User: How does a binder grip a surface where greasy tryptophan and leucine side chains lie among flexible, charged arginines and aspartates? My site is on bacterial beta-phosphoglucomutase, and my binder is a nanobody.

Target: MTINKTGGETCRLRGVVFDLDGVLVVTDRYHYQAWKELADDLGLPFDSKINHQLRGVSREESLQRIYGSRPLPPPEEFKAQCDRKNERYKELIRQMDENDVLEGAAELLIQLRDAGVKSAVASSSKNAREVVERTGLHRYIDFVADGNSITRAKPDPQVFLVACEGIGCRPCECVGVEDAEAGVEAIRRAGMVAVGVGAQAKDADCWVQTVGDLSVDLLRRLVERLPENRKNC

Starting nanobody: EVQLVESGGGLVQAGGSLRLSCAASGSISDFLIMRWYRQAPGKQRELVASILFNGSTGYVDSVKGRFTISRDNAENTLYLQMNSLKPEDTAVYYCWDLPLDPDAEDYWGQGTQVTVSS

Computed backbone of the complex, before any changes:
Amino acid sequence: MTINKTGGETCRLRGVVFDLDGVLVVTDRYHYQAWKELADDLGLPFDSKINHQLRGVSREESLQRIYGSRPLPPPEEFKAQCDRKNERYKELIRQMDENDVLEGAAELLIQLRDAGVKSAVASSSKNAREVVERTGLHRYIDFVADGNSITRAKPDPQVFLVACEGIGCRPCECVGVEDAEAGVEAIRRAGMVAVGVGAQAKDADCWVQTVGDLSVDLLRRLVERLPENRKNC
Amino acid sequence: EVQLVESGGGLVQAGGSLRLSCAASGSISDFLIMRWYRQAPGKQRELVASILFNGSTGYVDSVKGRFTISRDNAENTLYLQMNSLKPEDTAVYYCWDLPLDPDAEDYWGQGTQVTVSS
Repeated sequence: MTINKTGGETCRLRGVVFDLDGVLVVTDRYHYQAWKELADDLGLPFDSKINHQLRGVSREESLQRIYGSRPLPPPEEFKAQCDRKNERYKELIRQMDENDVLEGAAELLIQLRDAGVKSAVASSSKNAREVVERTGLHRYIDFVADGNSITRAKPDPQVFLVACEGIGCRPCECVGVEDAEAGVEAIRRAGMVAVGVGAQAKDADCWVQTVGDLSVDLLRRLVERLPENRKNC
Repeated sequence: EVQLVESGGGLVQAGGSLRLSCAASGSISDFLIMRWYRQAPGKQRELVASILFNGSTGYVDSVKGRFTISRDNAENTLYLQMNSLKPEDTAVYYCWDLPLDPDAEDYWGQGTQVTVSS
């Protein structure tokens, strides 16, 4: 790899890869409604306080928490209840729109496009493409790496590497943006600059409170400052 | 040769306030990221607060609402205003500077002791 007088293509920002939930969009109200309907049918208490405890928790563990100290149903019924919540959630996200986009996210994506910087989504969700389309973000997203594209979950870098390939960029030319510790680790393992958003992503190379704190200028400076070991792509 | 020098530490009663300062001893380039870290006896150094070159700030949950990070660009001085101090805030506080210049190394301060009595 050769760097020339013009700064070499490997040292310049060419792409940004975003996690979807908690970075670009919020899906919490649809999860809440799906759990609430299930809990009501089962006669289990469910409110916003219980729902907040479910963030970042698997579907199976979430249902266990909803049951609390009550006996769980047999394993086959437990699975059926999880599947029922998931099918309802899939129906509900069909109503997603621009109001589910996090403040500042669309503006950042527009700035990236206007600057000639590619944008991709790296999500473990098999529903990511529909969410991107329903929220209108597909207008600004050049590629979606989703749960259908991967065999290994974060902190494995696979989803970020698939995303970089999809936008035709090397990882060293890219910033990854995440709101979770495992996602930040996945970005680092991919050889990308890691930006963390919010309380669970403080160990990133750069850390901000909200996605709206990011700008094209900041992201360019981060890539230019990339430690030498990340420039080996 | 640049050194970061912290000052403003000391002994304070719980509920009190202190203002830490971190200044360079020589000429430094513009910063990209600056942070305060702290290390309590027998524990690992931990992040406290962060500020970016564009003024954006972030805080760990244990200090949010009580501590304020700021920078005076004219004086090239980083500050940490610490209010409503608790015994759990007792630590050596370090400033850290990641320069904008990619060829420059990051800088660590030597630390200043903060002790909060119960």

Model: It has to cover the nonpolar parts while leaving polar groups with water or a hydrogen-bond partner. All structures and outcomes here are computed, not measured. Numbering runs sequentially along each chain, without an antibody scheme, and each round compares a swap with the incumbent, the best design so far.

User: In the binder's CDR3 loop, Leu100 rests against target Arg221. If we introduce L100F, should we expect an improvement?

Model: No, expect no meaningful change. Phe100 lies against the same arginine, suggesting that either nonpolar side chain covers it adequately. Leucine stays.

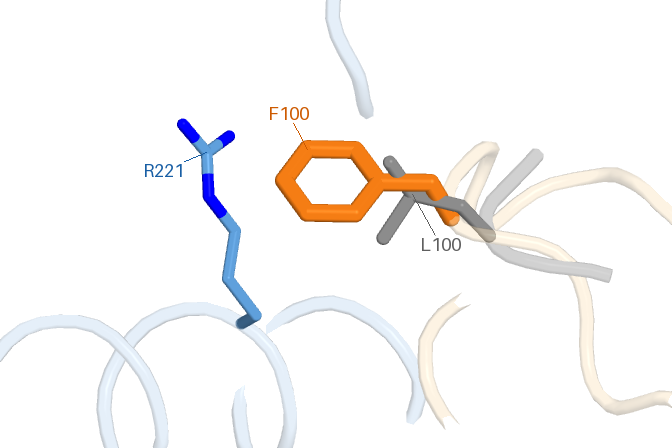
L100F beside target Arg221, with the old side chain gray, the new one orange and the target blue. These views use one predicted model apiece and draw its polar contacts as dashes; the discussion ignores those that don't recur across predictions.

User: Binder Pro99, in CDR3, hydrogen-bonds through its backbone to target Arg225. Does P99W push predicted affinity up or down?

Model: Down, a long way. The variant has no reliable modelled pose, so its contacts are unknown. Proline's ring may hold the backbone in position for that bond, or tryptophan may simply be too bulky. Pro99 stays.

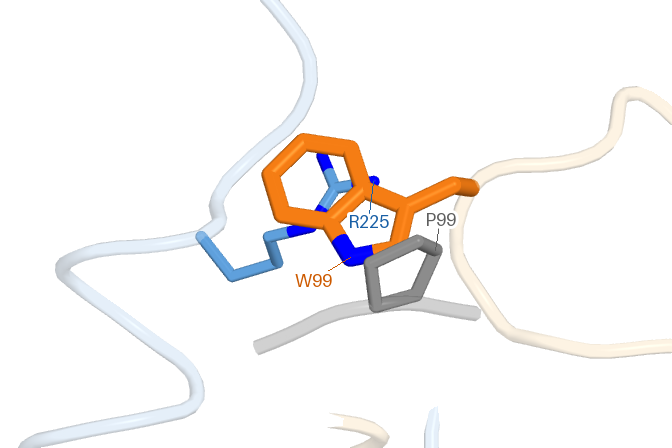
P99W laid onto the earlier design's pose, with target Arg225.

User: Glu105, in the binder's CDR3, only grazes target Arg225. Tell me plainly whether E105G helps or harms predicted binding.

Model: It helps, and this variant becomes the incumbent. Gly105 makes a backbone hydrogen bond to Arg225. Elsewhere, binder Arg35 gains a hydrogen bond to the backbone of target Asp205, while binder Ser56 loses its packing against target Asp213. Glycine allows backbone angles that other residues resist, which may let the loop settle better.

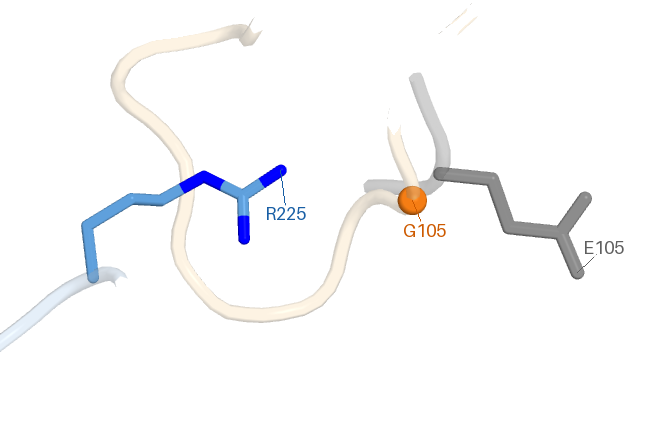
E105G with target Arg225.

User: Binder Leu100 still leans on target Arg221. Would replacing this incumbent with its L100F variant improve our hit?

Model: No, it's predicted to be a lateral change. Phenylalanine again meets Arg221, so the aromatic ring seems to offer nothing extra in either background. The incumbent stands.

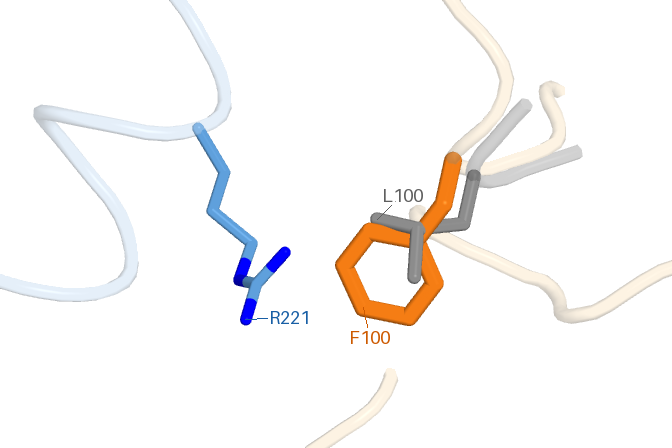
L100F and target Arg221.

User: Asp103, in the binder's CDR3, brushes target Lys5. Should we expect D103P to improve the binder?

Model: No, expect a steep decline. The variant cannot be placed on the target with confidence and is set aside. So faint a contact hardly explains the loss. More likely proline, which restricts backbone rotation and lacks an amide hydrogen, distorts the loop.

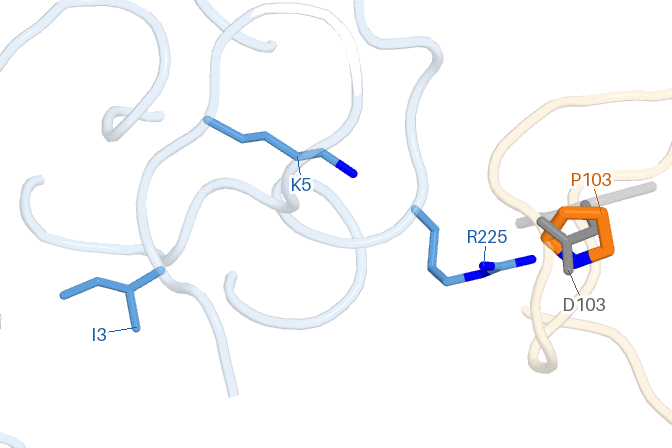
D103P with target Ile3, Lys5 and Arg225.

User: Binder Leu98, also in CDR3, presses against target Arg225. In your opinion, does L98D move predicted affinity up or down?

Model: Sharply down, with no dependable pose, so Leu98 remains. Aspartate beside arginine sounds attractive, but arginine also offers a hydrocarbon stem and a flat face for packing. Leucine's particular shape probably fits there in a way that a short, charged side chain cannot.

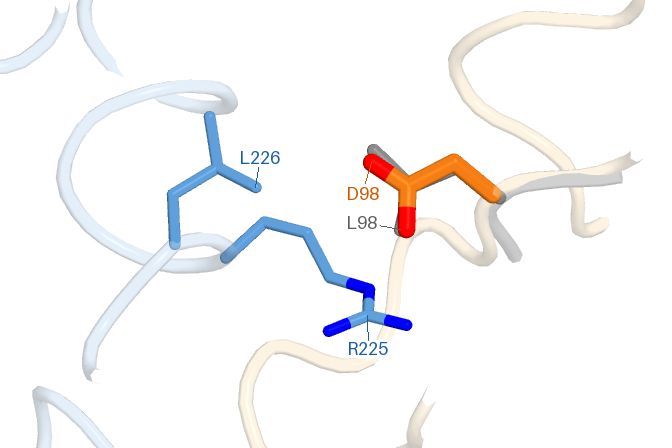
L98D superimposed on the earlier design's pose, with target Arg225 and Leu226.

User: Back to binder Asp103 and its faint contact with target Lys5. Does D103L help or harm modelled binding?

Model: Neither, really, and Asp103 is kept. Leu103 also just skims Lys5. The negative charge appears dispensable, which supports the idea that proline's trouble here lies in the backbone.

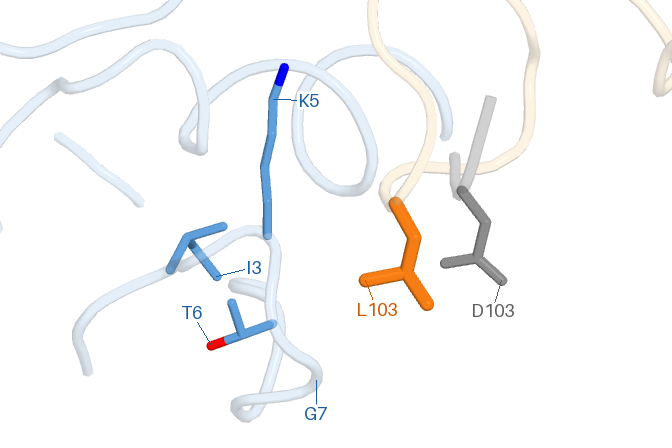
D103L with target Ile3, Lys5, Thr6 and Gly7.

User: Pro102, in the binder's CDR3, sits against target Arg225. Would trading the incumbent for P102S improve our hit?

Model: No, a large setback is predicted, and no trustworthy pose emerges. Serine gives up both the ring's nonpolar surface and its rigidity, and either loss could be responsible. The proline stays.

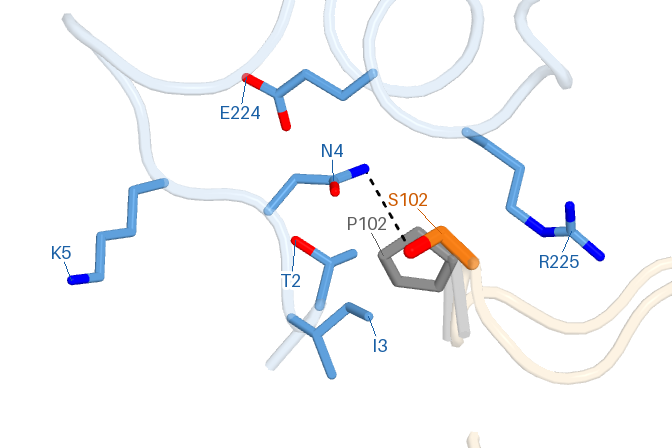
P102S with target Thr2, Ile3, Asn4, Lys5, Glu224 and Arg225.

User: Binder Ala104, in the same loop, makes a backbone hydrogen bond to target Arg225. If we introduce A104L, should we expect a better binder?

Model: No, expect much the same, so alanine is retained. Leu104 keeps the bond, plausibly because it doesn't involve the side chain. Binder Leu52 loses its packing against target Leu218, at no evident cost.

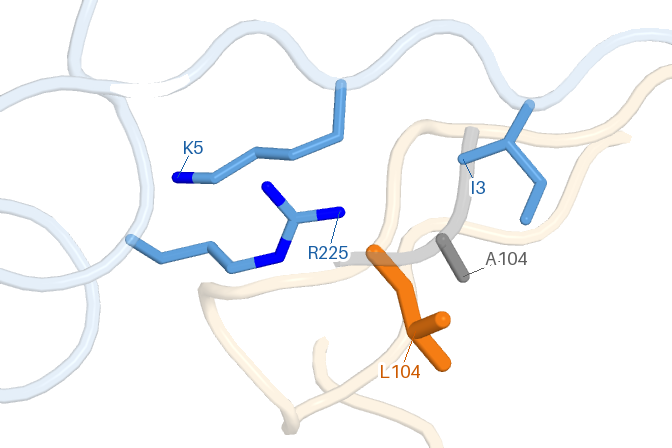
A104L with target Ile3, Lys5 and Arg225.

User: Binder Gly105 has its own backbone bond to target Arg225. Does G105N send computed affinity up or down?

Model: Down. Asn105 loses that bond and only just reaches Arg225, much like the original glutamate. Both an acidic and a neutral side chain trail glycine, so backbone freedom or lack of bulk seems to matter more than removing a charge. Gly105 carries forward.

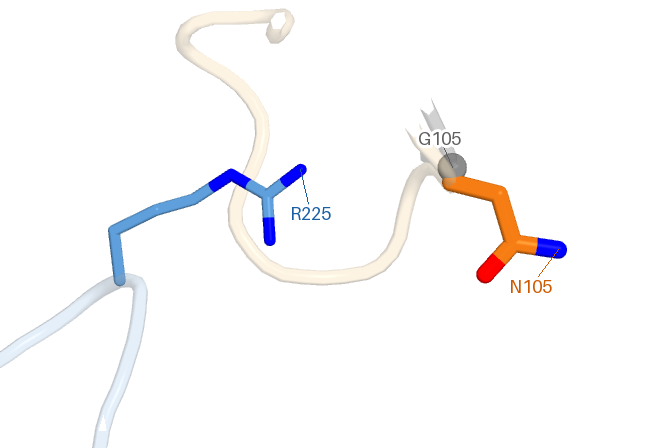
G105N with target Arg225.

User: In the binder's CDR2, Ser56 now has only a marginal contact with target Asp213. Plainly, does S56G help or harm predicted binding?

Model: It harms, and serine stays. Gly56 has no lasting contact with the target, and binder Leu52 no longer packs against target Leu218. That packing also disappears with A104L without penalty, so the contacts don't fully explain the decline. Glycine may make this loop too loose.

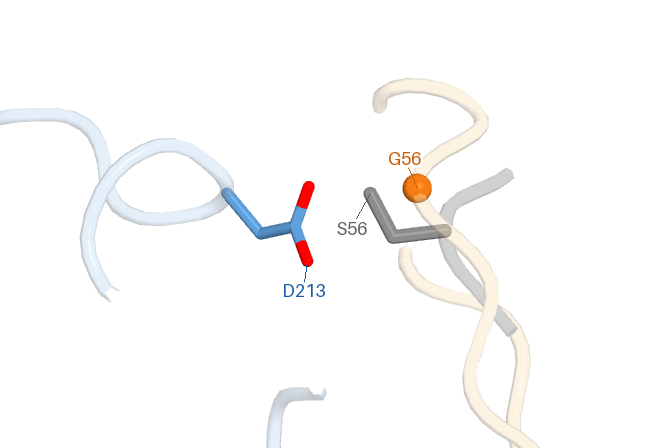
S56G with target Asp213.

User: Consider binder Leu98 again, lying against target Arg225. Would the L98M variant be a better hit than the incumbent?

Model: No, the prediction is a major setback, without a credible pose, so leucine holds its place. Methionine is nonpolar and similar in size, but unbranched and more flexible. Since it fares badly as aspartate does, this position probably needs leucine's branched shape, and hydrophobicity alone isn't enough.

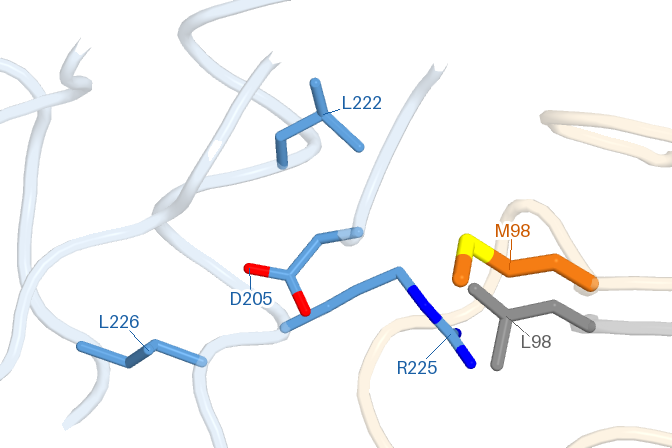
L98M with target Asp205, Leu222, Arg225 and Leu226.

User: Asn54, in the binder's CDR2, lightly touches target Asp213. With N54D, should we expect the binder to improve?

Model: Yes, improvement is expected, and N54D joins E105G in the incumbent. Asp54 makes a glancing contact with target Ser215 instead. The shape is nearly unchanged, so the new charge or altered hydrogen bonding may matter, but such slight contacts don't explain the gain.

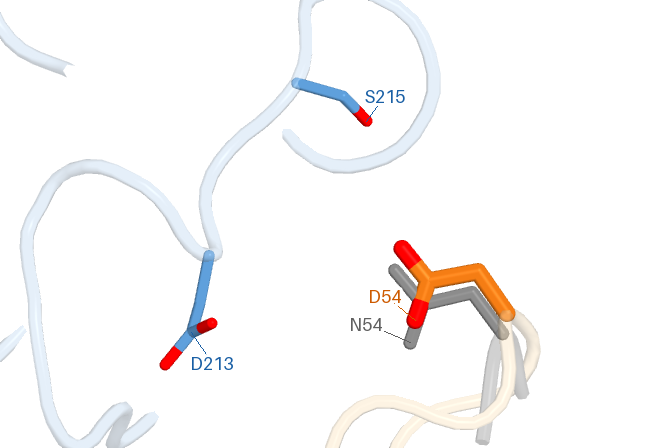
N54D with target Asp213 and Ser215.

User: Gly58, in the binder's CDR2, scarcely reaches target Trp207 and Gln209. Does G58A push predicted affinity up or down?

Model: Up, by a wide margin, making this the incumbent. Ala58 nestles against Trp207, Val208 and Gln209 of the target, and binder Ser56 regains its packing against target Asp213. The added methyl group probably fills a gap beside the target's strand, and alanine may also steady the backbone.

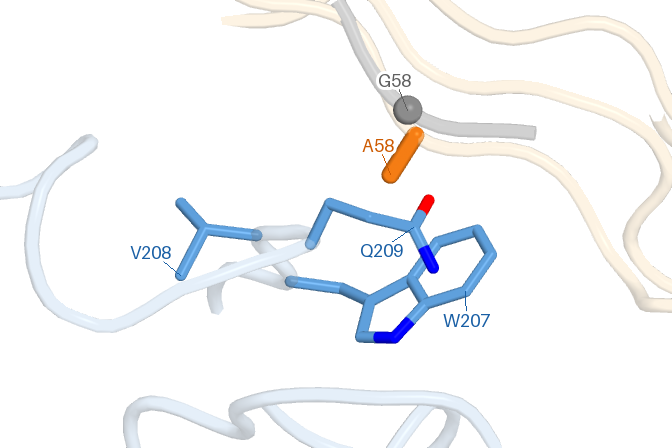
G58A with target Trp207, Val208 and Gln209.

User: Which design comes out best overall?

Model: The one carrying E105G, N54D and G58A. It is predicted to be far better than the start, and its interface is modelled with confidence.

Its sequence: EVQLVESGGGLVQAGGSLRLSCAASGSISDFLIMRWYRQAPGKQRELVASILFDGSTAYVDSVKGRFTISRDNAENTLYLQMNSLKPEDTAVYYCWDLPLDPDAGDYWGQGTQVTVSS

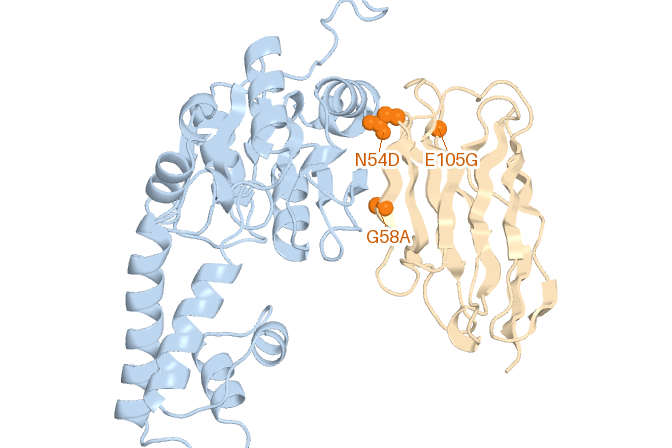
The whole final complex, target pale blue and binder pale orange, with side chains that differ from the start as orange spheres.

User: So what does this target want from a binder?

Model: The predictions favor a close fit on two neighboring surfaces. One is the target helix bearing Leu218, Arg221 and Arg225. Binder Leu32, Leu52, Phe53 and Leu100 lay nonpolar side chains along it, while CDR3 surrounds Arg225 with packing from Leu98 and Pro102 and backbone hydrogen bonds from Pro99, Asp101 and Ala104. In that loop, the favored choices are leucine at 98, proline at 99 and 102, and glycine at 105, although the glycine's own bond is not seen in the final model. Phenylalanine at 100 and leucine at 103 or 104 are tolerated without benefit.

The other is the target strand around Trp207, with its flanking loops. Binder Ile33, Ser50 and the framework residues Leu47 and Val60 pack there, and Arg35 and the backbone of Tyr59 supply hydrogen bonds, though no swap tests these positions. In CDR2, the predictions favor alanine's small methyl group at 58, serine at 56 and aspartate at 54.

They argue against glycine at binder positions 56 and 58, proline at 103, and glutamate or asparagine at 105. They also warn against giving up the prolines at 99 and 102, or replacing Leu98, even with a residue as similar as methionine.